# Fitting nanobody loops to a helical patch on VapC

The site on ribonuclease VapC from Actinomycetota is mostly helical, and it mixes greasy leucines with charged and hydrogen-bonding side chains. A binder has to cover nonpolar surface while finding partners for the polar groups it takes out of water. Here the binder is a nanobody, altered one substitution at a time, and each variant is compared with the template, the best design so far. Nothing is measured: all structures and effects on binding come from a computer model's assessment of the interface.

Target sequence: MIYLDTSALTKLLIAEAETAALRAWLNAQHERGEHAATSTLGRIELMRAVYRYAATEYVGRARYLLDGLDMVTLSAPVLTAAETIGPPTLRSLDAIHLAAAAQLKQELTAFVTYDRRLLAGCHDVGIPAISPGS

Starting nanobody: EVQLVESGGGLVQPGGSLRLSCAASGRISRIYDFGWFRQAPGQEREFVALINWSSGRTDYSDSAKGRFTISRDNAKNTVYLQMNSLKPEDTGVYFCAAKGKWDEYFGYWGQGTQVTVSS

The predicted pose of the binder on its target:
Amino acid sequence: MIYLDTSALTKLLIAEAETAALRAWLNAQHERGEHAATSTLGRIELMRAVYRYAATEYVGRARYLLDGLDMVTLSAPVLTAAETIGPPTLRSLDAIHLAAAAQLKQELTAFVTYDRRLLAGCHDVGIPAISPGS
Amino acid sequence: EVQLVESGGGLVQPGGSLRLSCAASGRISRIYDFGWFRQAPGQEREFVALINWSSGRTDYSDSAKGRFTISRDNAKNTVYLQMNSLKPEDTGVYFCAAKGKWDEYFGYWGQGTQVTVSS
């Protein structure tokens, strides 16, 4: 299972320098049978960014992207884990992403993010993190 | 590294039927969706139908709904388009196409097969 945070989702929606490498890497994971996931936080953050900054045509593209993902809900266990996961300097929303990904346990094979703080948080707790094309 | 070869095109009268086939070879494990597109002379290529290779989930253009059926045979690495109630407006070159899950666009294309509907 591959977890994508909002920074990764944004690059799949709006092409940036890393987007081609990200798509290639993700397609290689899909070929190996890996499913992709995000959390309801990632969904909320993506849709809010789209409504705030993007043209109307991106709303449908964002929905299509999210519909292709497994969704980790922000359950009580996830929120409880988010209280203490990672270094104490990790921001609350980053801690929620990390806790949601940790809910996947042994099924989690990679955490995809381009946020440097979240990369550091992943390393701190031993979650394998990657930023394809960086 | 994915090759697509269409067959089954031809000349048919209005109201007739044709079944198109798309034989896929190479790195099929990379592919998420297969699709059919068509192009009439002087027109842009247009979407007809798609099928998800694994689940069999389908989607159709408005012009194809109710008349065309996309299907697949995973054992034969083949995708089909059953076209019924054909109209002169369906005339064109039909292309098989494929994309990976994370590709933005269909990137693998066959050479196309001609379908002509005329009285």
């Amino acid at each position: 299972m591959i977890y994508l945070d909002t920074s990764a989702l944004t690059k799949l929606l709006i092409a940036e320098a890393e987007t081609a490498a990200l798509r290639a890497w993700l397609n290689a994971q899909h070929e190996r049978g890996e499913h992709a996931a995000t959390s309801t936080l990632g969904r909320i953050e993506l849709m809010r960014a789209v409504y705030r900054y993007a043209a109307t045509e991106y709303v449908g593209r964002a929905r299509y992207l999210l519909d292709g993902l497994d969704m980790v809900t922000l359950s009580a266990p996830v929120l409880t884990a988010a209280e203490t996961i990672g270094p104490p300097t990790l921001r609350s929303l980053d801690a929620i992403h990390l806790a949601a990904a940790a809910q996947l346990k042994q099924e989690l094979t990679a955490f995809v993010t381009y946020d440097r703080r979240l990369l550091a948080g992943c390393h701190d707790v031993g979650i394998p993190a990657i930023s394809p094309g960086s | 590294e994915v090759q697509l070869v269409e067959s089954g095109g031809g000349l048919v009268q209005p109201g007739g039927s044709l079944r198109l086939s798309c034989a896929a070879s190479g790195r099929i494990s990379r592919i998420y969706d297969f699709g059919w597109f068509r192009q009439a002379p002087g027109q842009e290529r247009e979407f007809v139908a798609l099928i998800n290779w694994s689940s069999g989930r389908t989607d159709y253009s408005d012009s194809a709904k109710g008349r065309f059926t996309i299907s697949r045979d995973n054992a034969k690495n083949t995708v089909y388009l059953q076209m019924n109630s054909l109209k002169p407006e369906d005339t064109g070159v039909y292309f098989c196409a494929a994309k990976g899950k994370w590709d933005e666009y269909f990137g693998y294309w066959g050479q196309g097969t001609q379908v002509t509907v005329s009285s």

Residues are numbered sequentially along each chain, without an antibody numbering scheme.

## Round 1: E104→Y

The binder's E104, in CDR3, only grazes the target's R23. With tyrosine there, computed binding goes down sharply. The model cannot place the variant reliably, so there are no new contacts to interpret. An acid may suit this arginine-bearing surface better than a neutral ring.

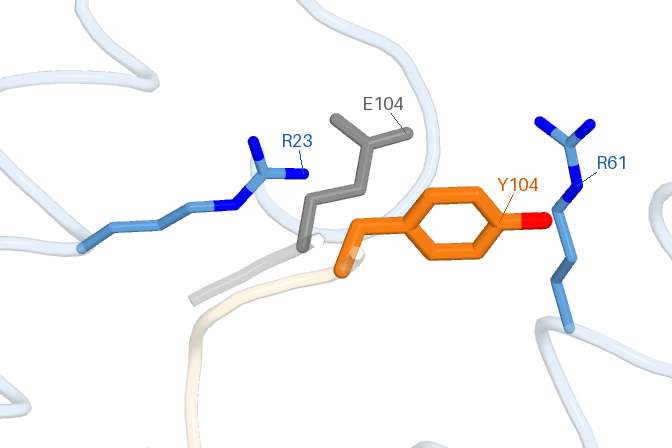
E104→Y near target R23 and R61, with the old side chain gray, the new one orange and target residues blue. Throughout, dashed lines are the polar contacts of just the one model drawn; the text counts only contacts that most of the models share.

## Round 2: R27→D

In CDR1, the binder's R27 forms a salt bridge with target E31. Reversing its charge leaves the prediction about level, and the template stays. The aspartate finds no lasting partner, and binder Y32 loses its contact with target H30. The salt bridge appears dispensable, perhaps because water competes well for these charges.

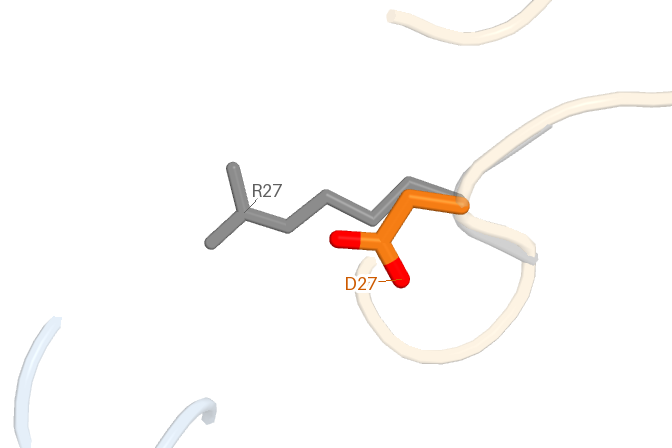
R27→D, with the old binder overlaid on the new pose and no target residue near enough to draw.

## Round 3: D103→P

The binder's D103, in CDR3, hydrogen-bonds to target N27. Proline brings a large predicted loss, and no dependable pose emerges. Its side chain cannot make that bond and its ring restricts the backbone, either of which could unsettle the loop.

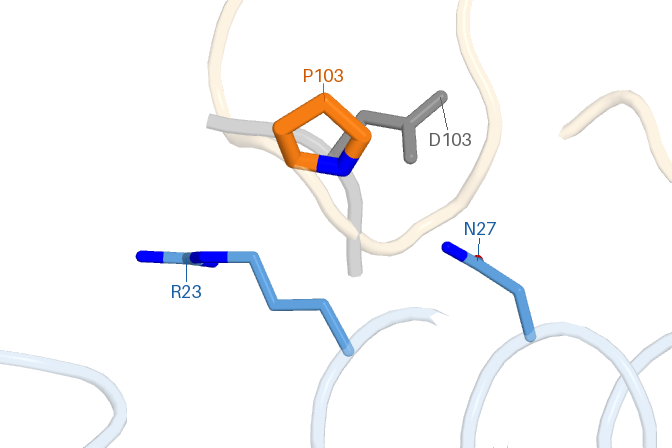
D103→P overlaid on the template's pose, with target R23 and N27.

## Round 4: W102→E

The binder's W102, in CDR3, lies against target L4, L12, L26, N27, A36 and L69, with backbone hydrogen bonds to R23 and N27. The glutamate variant comes out far behind in the prediction, and its placement is uncertain. The likely cost is trading a broad ring for a charge in a largely nonpolar pocket.

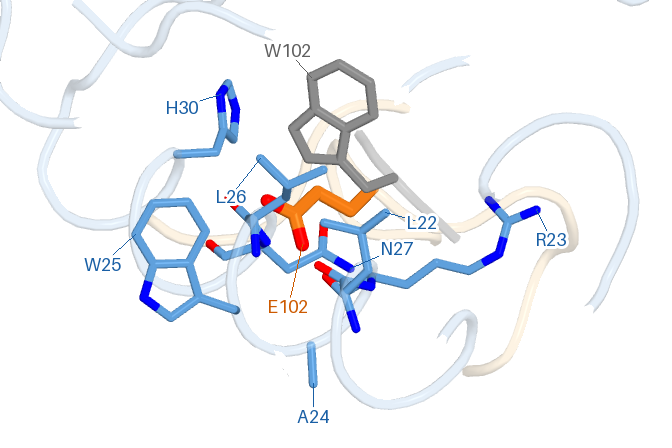
W102→E overlaid on the template's pose, with target residues including R23, L26, N27 and H30.

## Round 5: W102→R

The same binder tryptophan, nestled among the target's leucines, now becomes arginine. Computed binding again falls steeply, with no trustworthy arrangement of the complex. Since both signs of charge fare badly, the pocket probably needs a nonpolar occupant.

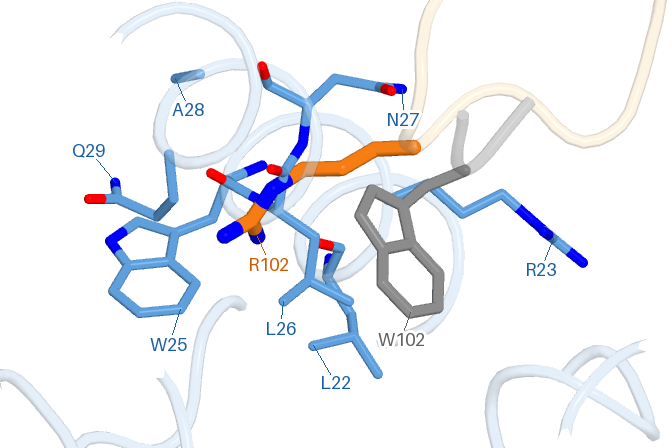
W102→R overlaid on the template's pose, with target residues including R23, L26 and N27.

## Round 6: E104→R

Binder E104, at the fringe of target R23, is exchanged for a positive residue. The predicted loss is large, and the model settles on no convincing pose. Repulsion is plausible, but neutral tyrosine also fares badly, so the missing carboxylate is the simpler shared explanation.

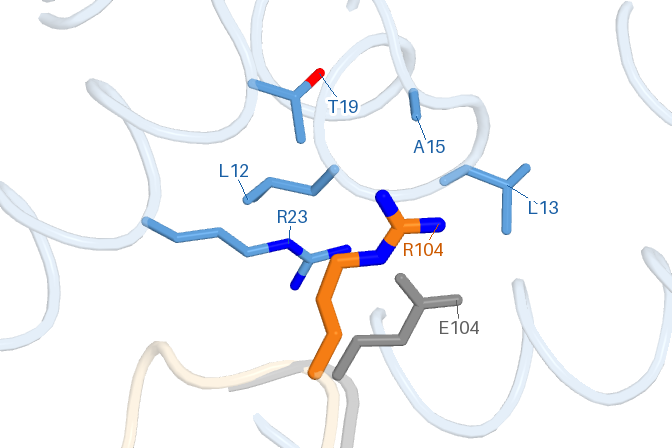
E104→R overlaid on the template's pose, with target L12, L13, A15, T19 and R23.

## Round 7: Y32→Q

The binder's Y32, in CDR1, rests on target H30. Glutamine makes little difference to computed binding and is not carried forward. It lies against target Y64 instead, while binder N52 gains a hydrogen bond to Y64 and binder S29 a backbone hydrogen bond to H30. These contacts may offset the loss of the ring.

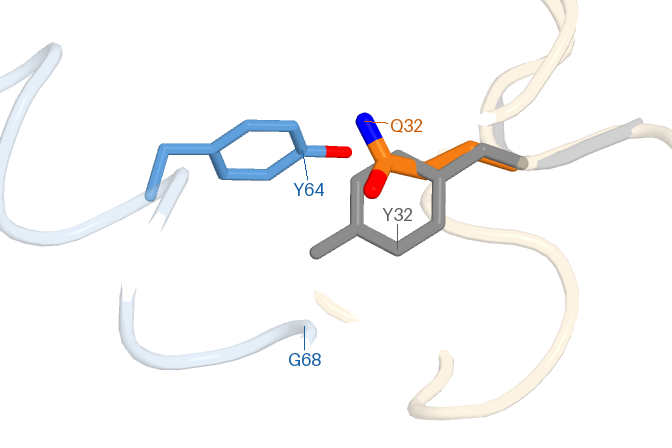
Y32→Q, with the old binder overlaid on the new pose and target Y64 and G68 drawn.

## Round 8: G100→L

Binder G100, in CDR3, has no side chain and only brushes target N27. With leucine, computed binding goes up, and this variant becomes the template. L100 sits against N27, and further packing appears between binder R30 and target E31, binder K99 and target Y64, and binder W102 and target L65. Leucine probably fills spare room, and replacing a flexible glycine may also steady the loop.

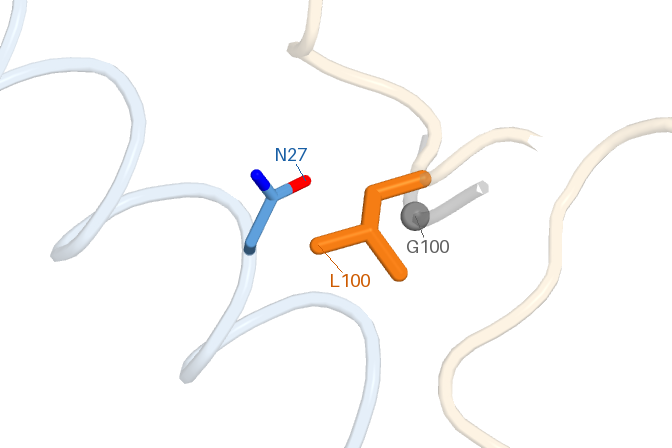
G100→L beside target N27.

## Round 9: Y105→W

The binder's Y105, in CDR3, has no persistent contact with the target. Enlarging it to tryptophan sends computed binding far down and leaves the pose unresolved. The contacts do not explain this, though the tyrosine may support the loop's own shape.

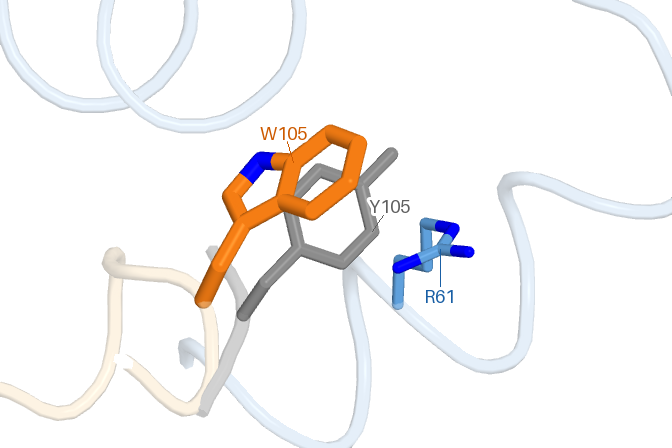
Y105→W overlaid on the template's pose, with target R61.

## Round 10: K99→R

In the template, CDR3 residue K99 both leans on target Y64 and hydrogen-bonds to it. Arginine comes out behind in the prediction. It keeps the hydrogen bond but not the packing, and binder K101 no longer packs against target G68. The charge is unchanged, so the broader tip of arginine may simply fit less well.

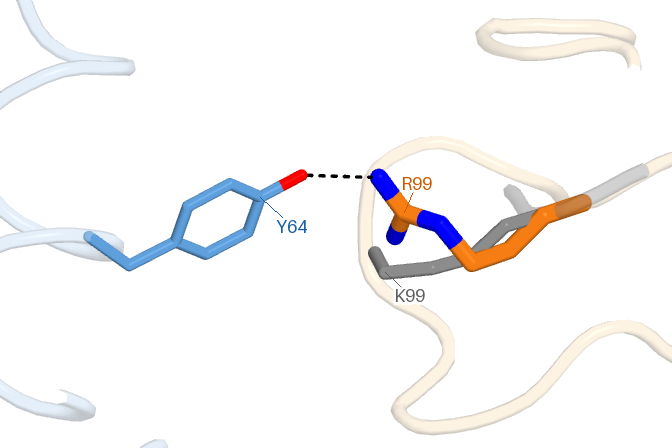
K99→R beside target Y64.

## Round 11: W102→R

Arginine is tried again at binder position 102, now alongside L100, where the tryptophan reaches target L65 as well as its earlier pocket partners. The result is another large predicted loss, without a credible pose. The leucine at 100 apparently cannot make up for a charge in the pocket.

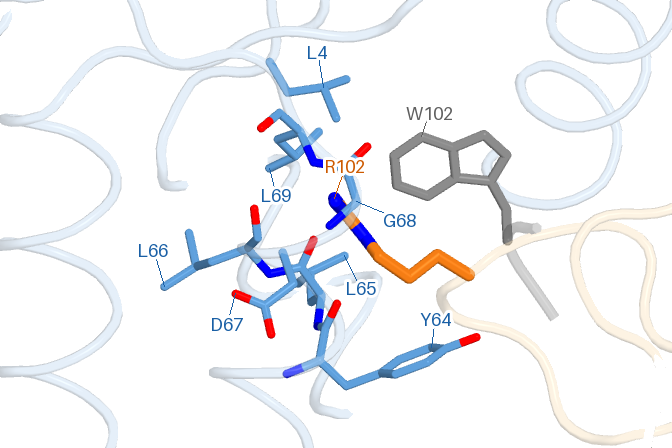
W102→R overlaid on the template's pose, with target residues including L4, Y64, L65 and L69.

## Round 12: L100→V

Binder L100, which lies against target N27, is shortened to valine. Computed binding goes down, so leucine stays. Valine hardly reaches N27, binder K99 loses its hold on target Y64, and binder W102 parts from target L4. Since glycine also trails leucine, reach seems to matter here.

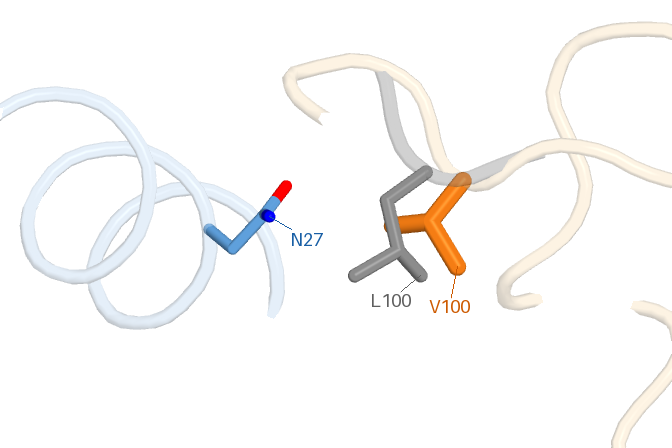
L100→V beside target N27.

## Round 13: Y105→L

Binder Y105, still without a regular partner on the target, becomes leucine. The variant lands far behind in the prediction and cannot be positioned with confidence. Larger and smaller replacements both fare poorly, which suggests a structural role specific to tyrosine, although the contacts do not show one.

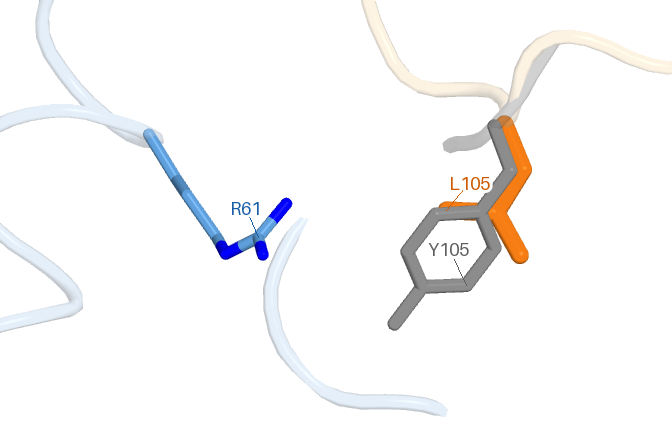
Y105→L overlaid on the template's pose, with target R61.

## Round 14: D103→Q

Glutamine replaces binder D103, the hydrogen-bond partner of target N27. A large predicted loss follows, and the binding geometry is left in doubt. Glutamine can form hydrogen bonds but is longer and neutral. Taken with proline, this points to a need for aspartate's short reach, its charge, or both.

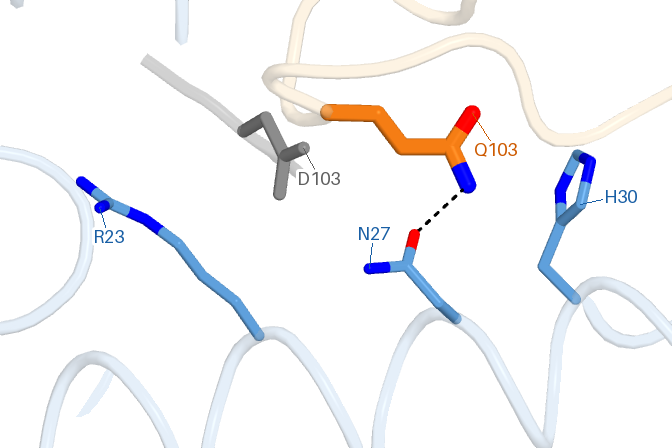
D103→Q with target R23, N27 and H30.

## Round 15: D33→N

In the template, CDR1 residue D33 hydrogen-bonds to target Y64. Its neutral counterpart, asparagine, gives a predicted gain and is carried forward. N33 has no stable target contact, binder K99 lets go of Y64, and binder K101 loses its hydrogen bond to the backbone of target G68. Binder S29 gains one to target E31. These changes do not readily explain the gain; a neutral amide may be cheaper to take out of water.

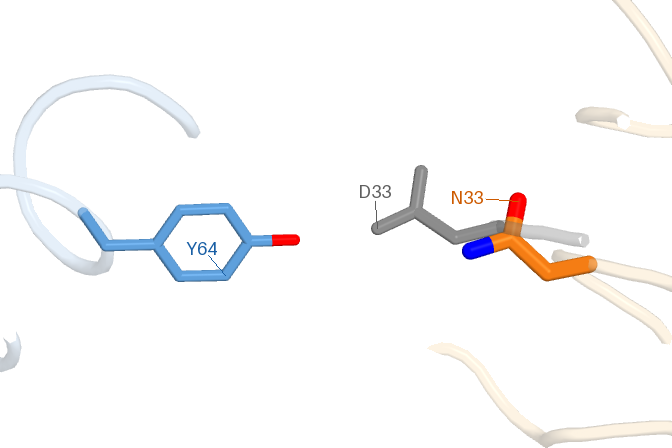
D33→N beside target Y64.

## Round 16: W102→F

Binder W102 now contacts target L12, L26, N27, A36 and L69, with backbone hydrogen bonds to R23 and N27. Phenylalanine comes out ahead in the prediction and enters the template. It gives up A36 but keeps the rest. Binder N33 now hydrogen-bonds to target Y64, and binder K101 packs against target G68 and bonds to its backbone again. The smaller ring, still nonpolar, may let the surrounding residues settle more closely.

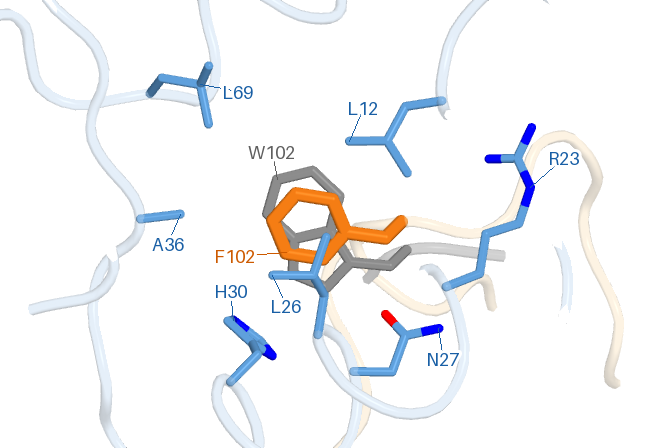
W102→F with target L12, R23, L26, N27, H30, A36 and L69.

## What the predictions favor on VapC

The best design carries D33→N, G100→L and W102→F. Its computed binding is far above that of the starting nanobody, though the modelled interface is only moderately certain.

Final nanobody: EVQLVESGGGLVQPGGSLRLSCAASGRISRIYNFGWFRQAPGQEREFVALINWSSGRTDYSDSAKGRFTISRDNAKNTVYLQMNSLKPEDTGVYFCAAKLKFDEYFGYWGQGTQVTVSS

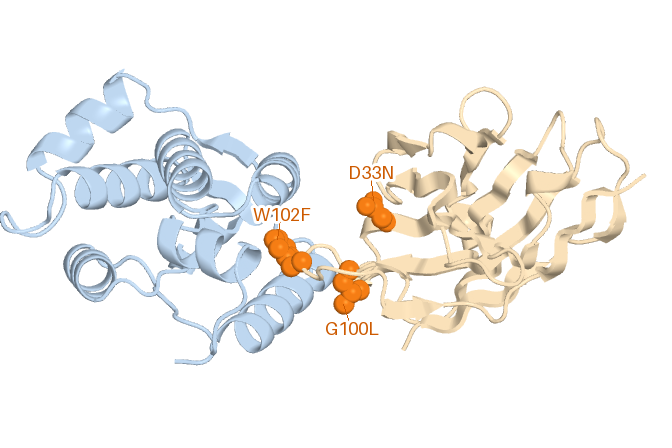
The final complex, with the target pale blue, the binder pale orange and the side chains that differ from the start as orange spheres.

CDR3 carries most of the interface. The predictions favor a nonpolar aromatic ring at binder position 102, against target L12, L26 and L69, with phenylalanine ahead of tryptophan in the background tested. Target N27 is the polar hub: it meets the side chains of binder L100 and D103 and the backbone of K101 and F102. Position 100 does best with leucine's reach, and position 103 with a short acid. Binder K101, never varied, contacts target H30 and G68.

Around this core, the predictions favor glutamate at binder position 104, which forms a salt bridge with target R61 in the final model, along with lysine over arginine at 99 and tyrosine at 105. CDR1 looks more tolerant: the substitutions at 27 and 32 change little, and neutral asparagine is preferred to aspartate at 33, near target Y64.

The changes to avoid are a charge at 102, a shorter side chain at 100, and removal of either acid at 103 or 104. Replacing binder Y105 also brings large predicted losses, so a residue with no steady target contact cannot be assumed free to change.